# Tuning a nanobody against a HEPN domain protein

The surface this nanobody covered was a mostly helical patch on a HEPN domain-containing protein from Synechococcales, with hydrophobic and charged side chains interspersed and several loop residues alongside. All structures and binding outcomes here were computed, not measured.

Target sequence: MANPDAEAMLRIARRDLKAAEVLQDTSIAEANWGFQIQQAVEKALKAWLLSLGDDPPFIHNLTSLFGRLADAGESVEGFLPLEAFTAFAVQFRYDAEPESMELDRQLWHQQAVALVDHVAEVVRSTP

Starting nanobody: QVQLVETGGGLVQPGGSLRLSCTASGFTIRYFSMNWVRQAPGKGLEWLSGIGGFDGLTSYADSVKGRFTISRDNAKNTLYLQMNSLQPDDTAVYFCARFFLLDDGRISTRLAYWGQGTQVTVSS

Folding the sequences together gives this model.
Amino acid sequence: MANPDAEAMLRIARRDLKAAEVLQDTSIAEANWGFQIQQAVEKALKAWLLSLGDDPPFIHNLTSLFGRLADAGESVEGFLPLEAFTAFAVQFRYDAEPESMELDRQLWHQQAVALVDHVAEVVRSTP
Amino acid sequence: QVQLVETGGGLVQPGGSLRLSCTASGFTIRYFSMNWVRQAPGKGLEWLSGIGGFDGLTSYADSVKGRFTISRDNAKNTLYLQMNSLQPDDTAVYFCARFFLLDDGRISTRLAYWGQGTQVTVSS
């Protein structure tokens, strides 16, 4: 049976993605949208680690989460660009007037969905 | 498939300038922190400069601050290091690198990619 903690974490990641989809509207601050993507990615990576028997309690740094997955032998290269969203969890949240980077929000949403879908398959396939 | 290729090294007289280029393939440099590192003969690796992925914020080691400038051209997927006021102590192999910091400040070696390096020699 799939790890129930990993499944629960993944459900939260999907809720974060749904919220991020609403924030794709460019009239909404890029930092708010970027933070929501970061939250979804963080939870997906934590679900992935949980499915491997790891315990990633309070790590918010996506780089560290990717690093732990790589050290465990997982193939993460296709998802690595998502680590850049770490900046939204720290730097951009506390800058009242951050410069917009004009990120392609639809593109990055699709990348985050691809990660969550991949993790869902990993969790489902793990005895 | 990730590849970094440095060019622009060579022989230069003290006080001179060089511009190094690093062309990336297999990934988009705009999304990653990119770095310049050098290794002088018989010495260990010395980090010189970095530029942040999304934010483009630059940082420099004290040894090169004010003389070296990191920049990038996202359309060409290319990282640059402008080196001015070069001295014999700047003689080294210069590498561009993409690496990830772990939560304890160390680099994840499994996720690090390095170019082949380009030789810079400063001599009269």

Numbering runs sequentially along each chain and follows no antibody scheme. Each design was a single edit to the baseline, meaning the best nanobody up to that point.

## The CDR3 and CDR2 loops

Per the predictions, L111F appeared to be neutral. The starting nanobody had no reliable placement on the target, whereas this design put F111, in CDR3, against target F66, G67, A70, V76 and L80. That largely nonpolar patch was a reasonable home for a phenyl ring, but the contacts brought no clear advantage, so L111 stayed.

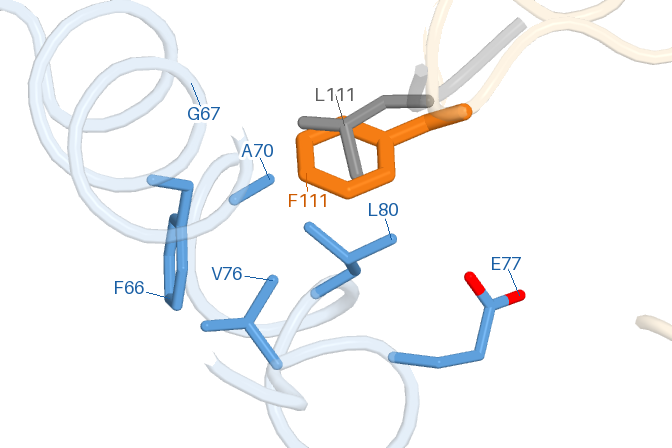
L111F near target F66, G67, A70, V76 and L80, with the old side chain gray, the new one orange and target residues blue. In every panel, a dashed line is a polar contact in that particular model; the text counts only contacts that most of the models share.

Bottom line on F54V: poorer predicted binding. The edit replaced a CDR2 aromatic ring with a small branched side chain. Neither version could be placed with confidence, so there were no contacts to explain the drop.

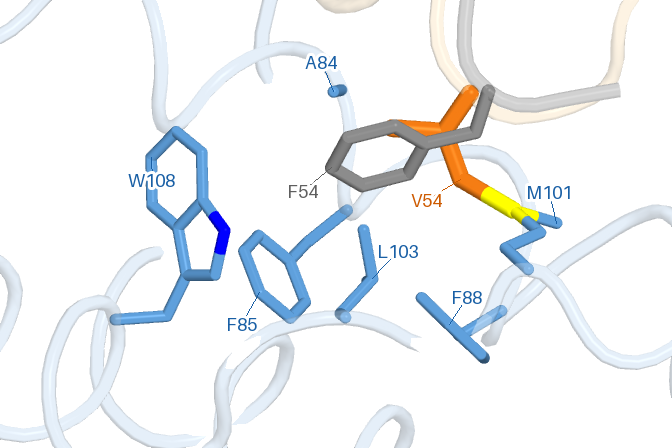
F54V with target A84, F85, F88, M101, L103 and W108.

With S108V, modelled binding improved. The nanobody now settled into a definite position, with V108 in CDR3 resting on target G67. Glycine leaves a shallow hollow on a helix surface, and valine probably covered it better than a small polar serine could. This design became the baseline.

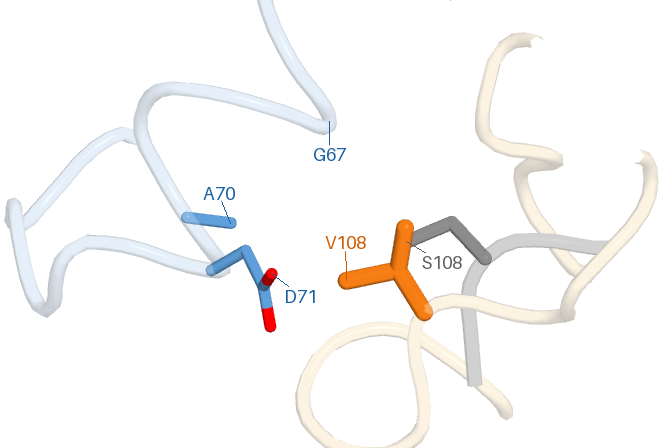
S108V beside target G67, A70 and D71.

For the nanobody carrying D103I, predicted association was disfavored relative to the baseline. D103, in CDR3, had touched target I59, hydrogen-bonded to S64 and formed a salt bridge with R68. Isoleucine could make neither polar interaction, which may be why the design had no dependable placement.

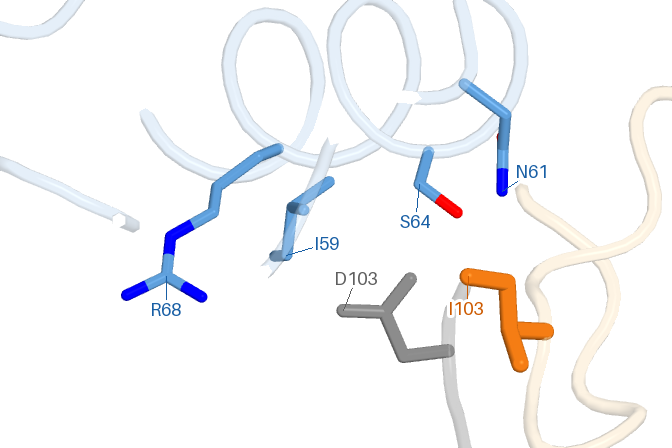
D103I among target I59, N61, S64 and R68.

## The aromatics of CDR2 and CDR1

Checked in silico, F54Y looked like a major downgrade. In the baseline, F54 sat in a hydrophobic pocket formed by target A84, F85, F88, M101, L103 and W108. With tyrosine, the binding mode became uncertain. The only addition was a hydroxyl, so the pocket probably lacked either the room or a hydrogen-bond partner for it.

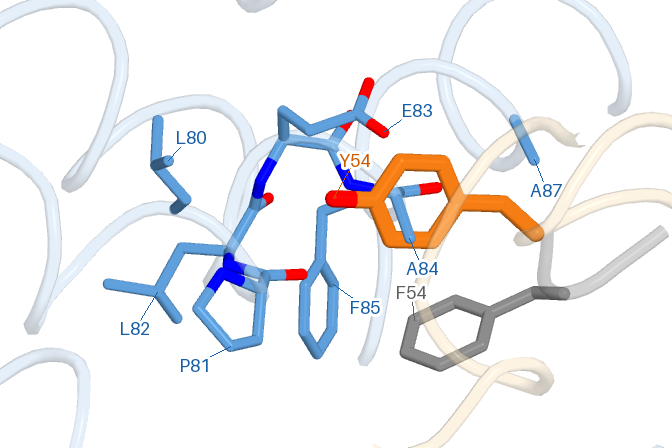
F54Y laid onto the earlier design's pose, with target L80, P81, E83, A84 and F85.

Per the modelling, Y31R appeared to compromise binding severely. Y31, in CDR1, had lain against target P81 and W108, and the arginine design found no convincing position. Proline and tryptophan both offer ring faces that suit an aromatic neighbor, so a flexible, charged side chain was likely a poor substitute.

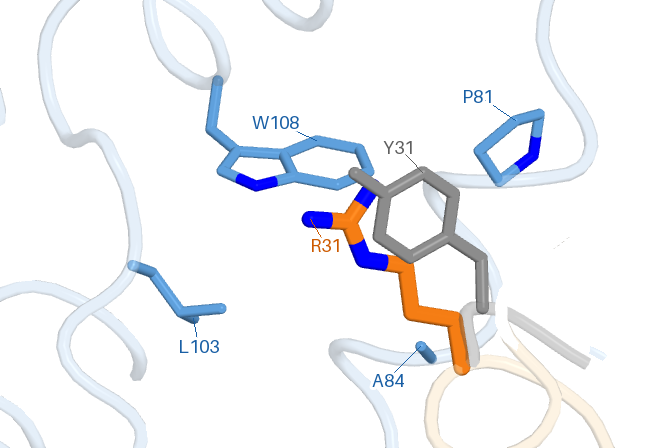
Y31R near target P81, A84, L103 and W108.

## Packing against the helices

The verdict on V108L was poorer predicted binding. Valine had rested on target G67, while leucine left the complex poorly defined. Since valine also beat serine, the site seemed to favor a side chain that was both nonpolar and compact.

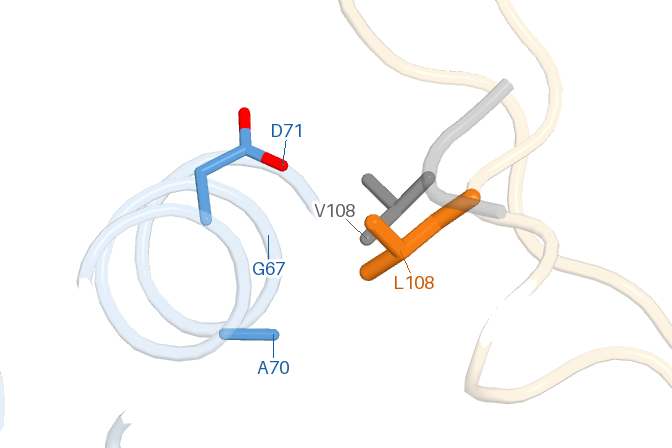
V108L beside target G67, A70 and D71.

With F100W, computed binding worsened. F100, in CDR3, had contacted target T63, L80 and E83, and no reliable arrangement emerged with tryptophan. The larger double ring may have been too wide for the space between those residues.

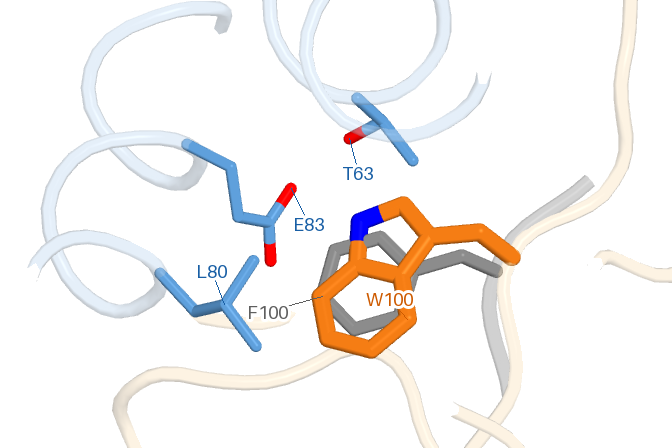
F100W with target T63, L80 and E83.

For the design carrying F54V, this time on top of S108V, predicted association was strongly disfavored. The baseline's well-defined placement was lost. Valine was hydrophobic but presumably too short to replace the ring's contacts with target F85, F88, W108 and their neighbors. Together with the tyrosine result, this suggested a pocket closely matched to phenylalanine.

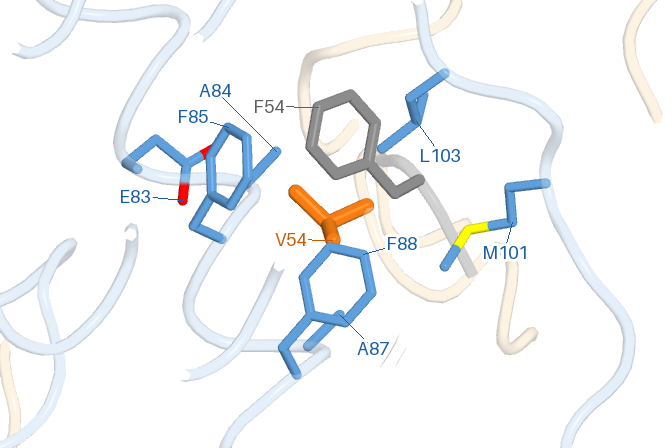
F54V laid onto the earlier design's pose, with target A84, F85, F88, M101 and L103.

## The charged side chains of CDR3

Tested computationally, D103M looked like a downgrade. Methionine gave up the carboxylate that had paired with target S64 and R68, and the nanobody no longer docked convincingly. A branched and a flexible hydrophobic residue had now both fared worse here, pointing to the lost polar interactions more than to shape.

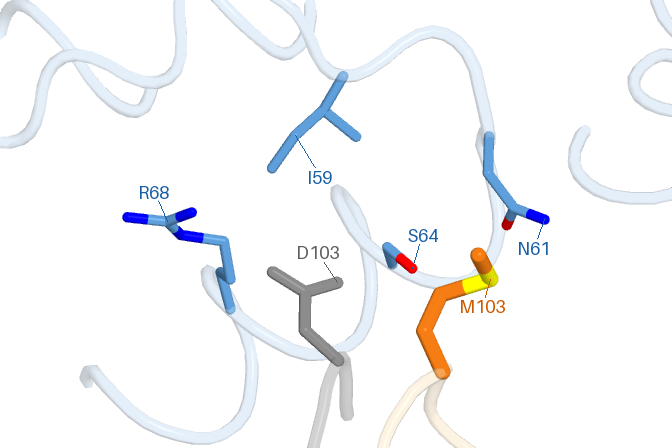
D103M among target I59, N61, S64 and R68.

Per the predictions, R110N appeared to weaken binding. R110 had hydrogen-bonded to the backbone of target A70 and E74, where a helix gave way to a loop, and formed a salt bridge with E77. The asparagine design had no settled position. Being short and neutral, asparagine probably could not span those partners, and it had no charge to offer the glutamate.

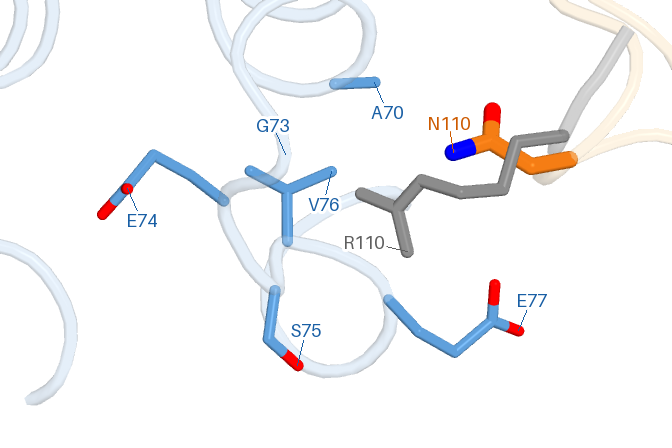
R110N near target A70, G73, E74 and E77.

## The nonpolar side chains of CDR3

Bottom line on F100Q: predicted binding was essentially unaffected. Glutamine kept the contact with target T63 but lost those with L80 and E83, and the nanobody shifted. Its R98 gained a salt bridge with target E77, and its L111 reached target F66 and G67.

In exchange, nanobody L102 left target G67, D103 lost its hydrogen bond to target S64, and R110 lost its bond to the target E74 backbone. The gains and losses plausibly cancelled, a reminder that an even outcome can hide a rearranged interface. The baseline kept F100.

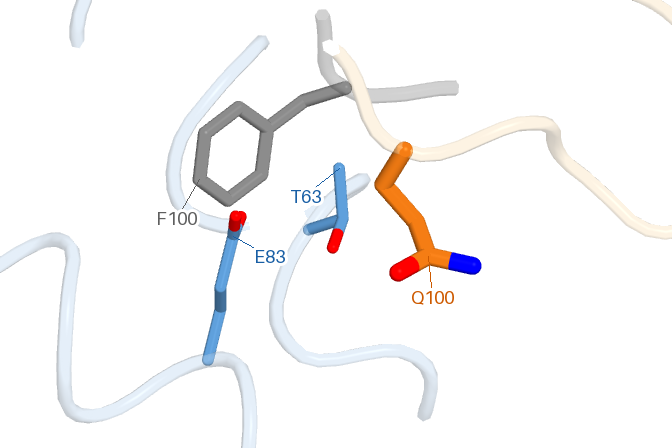
F100Q with target T63 and E83, the old binder laid onto the new pose.

With L111W, modelled binding worsened sharply. L111 had nestled against target A70, V76, E77 and L80, and tryptophan left the placement unresolved. Phenylalanine had been tolerated here, though in the starting nanobody, so the bulkier indole may have exceeded the available room.

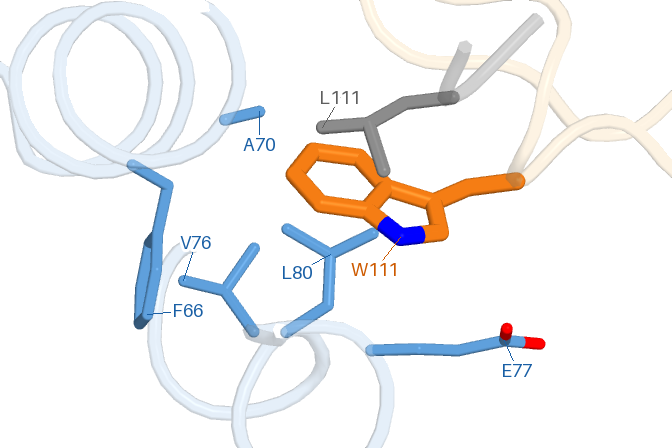
L111W near target F66, A70, V76, E77 and L80.

For the nanobody carrying F99L, predicted association was favored over the baseline. Neither residue made a consistent contact with the target, so contacts did not explain the gain, although an effect on the shape of CDR3 was possible. The edit was carried forward alongside S108V.

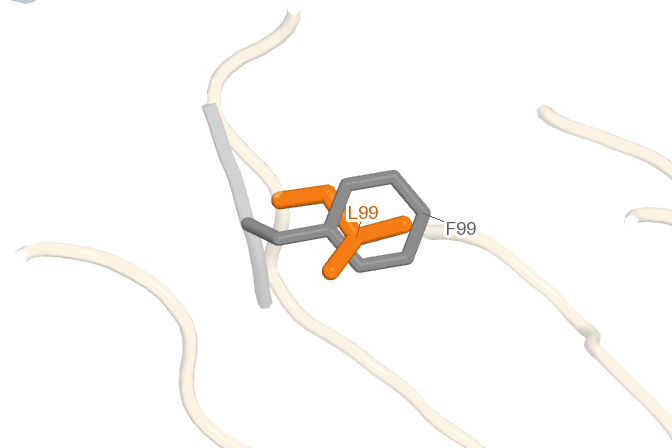
F99L, with no target residue close enough to be drawn.

## Around target E83 and A87

Checked in silico, F100Y looked like a major upgrade. Tyrosine kept the ring's contacts with target T63, L80 and E83, added G67, and hydrogen-bonded to E83. Elsewhere, nanobody F32 met target E83 and L102 met target D71. The D103 salt bridge to target R68, seen in an earlier baseline, returned, while L111 lost touch with target L80.

Tyrosine probably suited the site by combining a phenylalanine-sized ring with a well-placed hydrogen-bond donor, a pairing that neither glutamine nor tryptophan offered. The same added hydroxyl had been costly at position 54, in more hydrophobic surroundings. F100Y joined the baseline.

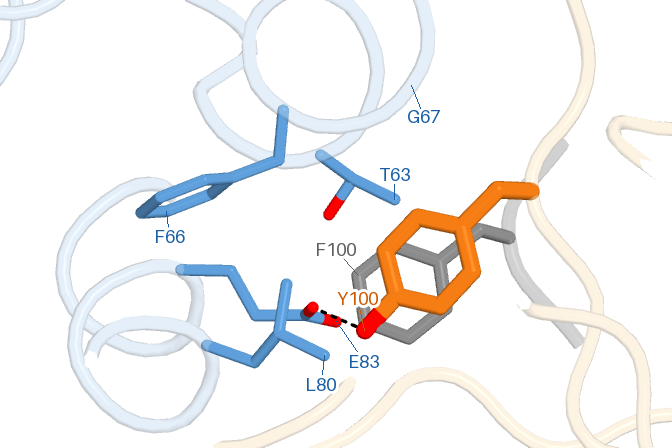
F100Y with target T63, F66, G67, L80 and E83.

Per the modelling, D55I appeared to boost binding. D55, in CDR2, had touched only target A87, whereas isoleucine also reached Q91 and M101. Nanobody S33 gained a backbone hydrogen bond to target E83, while F32 lost its contact with that residue. Isoleucine likely extended the hydrophobic packing around neighboring F54, at a position where aspartate had formed no salt bridge. The edit was kept.

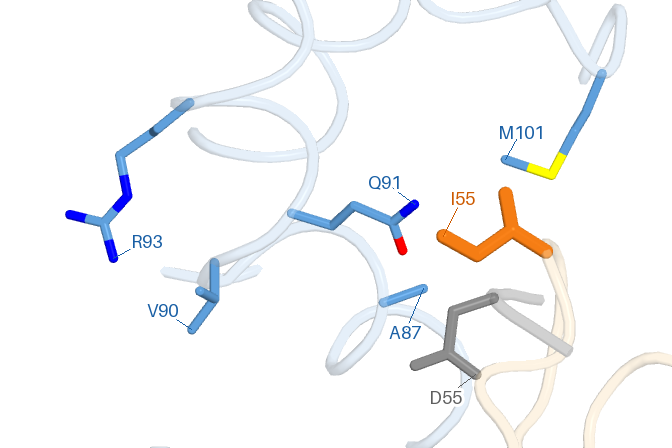
D55I near target A87, V90, Q91, R93 and M101.

## The whole interface

The best design carried D55I+F99L+F100Y+S108V. It was predicted to bind far better than the starting nanobody, and its interface was modelled with confidence.

Final nanobody: QVQLVETGGGLVQPGGSLRLSCTASGFTIRYFSMNWVRQAPGKGLEWLSGIGGFIGLTSYADSVKGRFTISRDNAKNTLYLQMNSLQPDDTAVYFCARLYLLDDGRIVTRLAYWGQGTQVTVSS

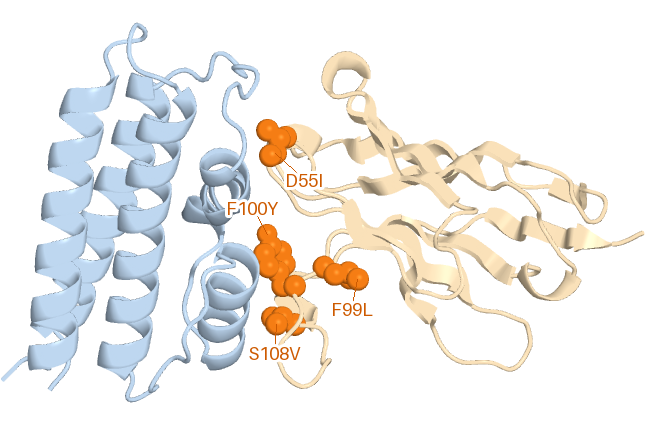
The final complex, with the target pale blue, the binder pale orange and side chains that differ from the start as orange spheres.

In CDR1 and CDR2, the predictions favored a hydrophobic cluster: phenylalanine at 54 in the pocket lined by target F85, F88 and W108, tyrosine at 31 against target P81 and W108, and isoleucine at 55 against target A87, Q91 and M101.

In CDR3, they favored tyrosine at 100 to bond with target E83, a compact valine at 108 over target G67 and A70, and a moderately sized hydrophobic residue at 111. Charge pairing was preferred at two positions, with aspartate at 103 facing target R68 and arginine at 110 facing target E77 and the nearby backbone. Leucine beat phenylalanine at 99 without any steady target contact.

The predictions argued against extra bulk (tryptophan at 100 or 111, leucine at 108), against shrinking F54 or giving it a hydroxyl, against arginine at 31, and against removing the charge at 103 or 110.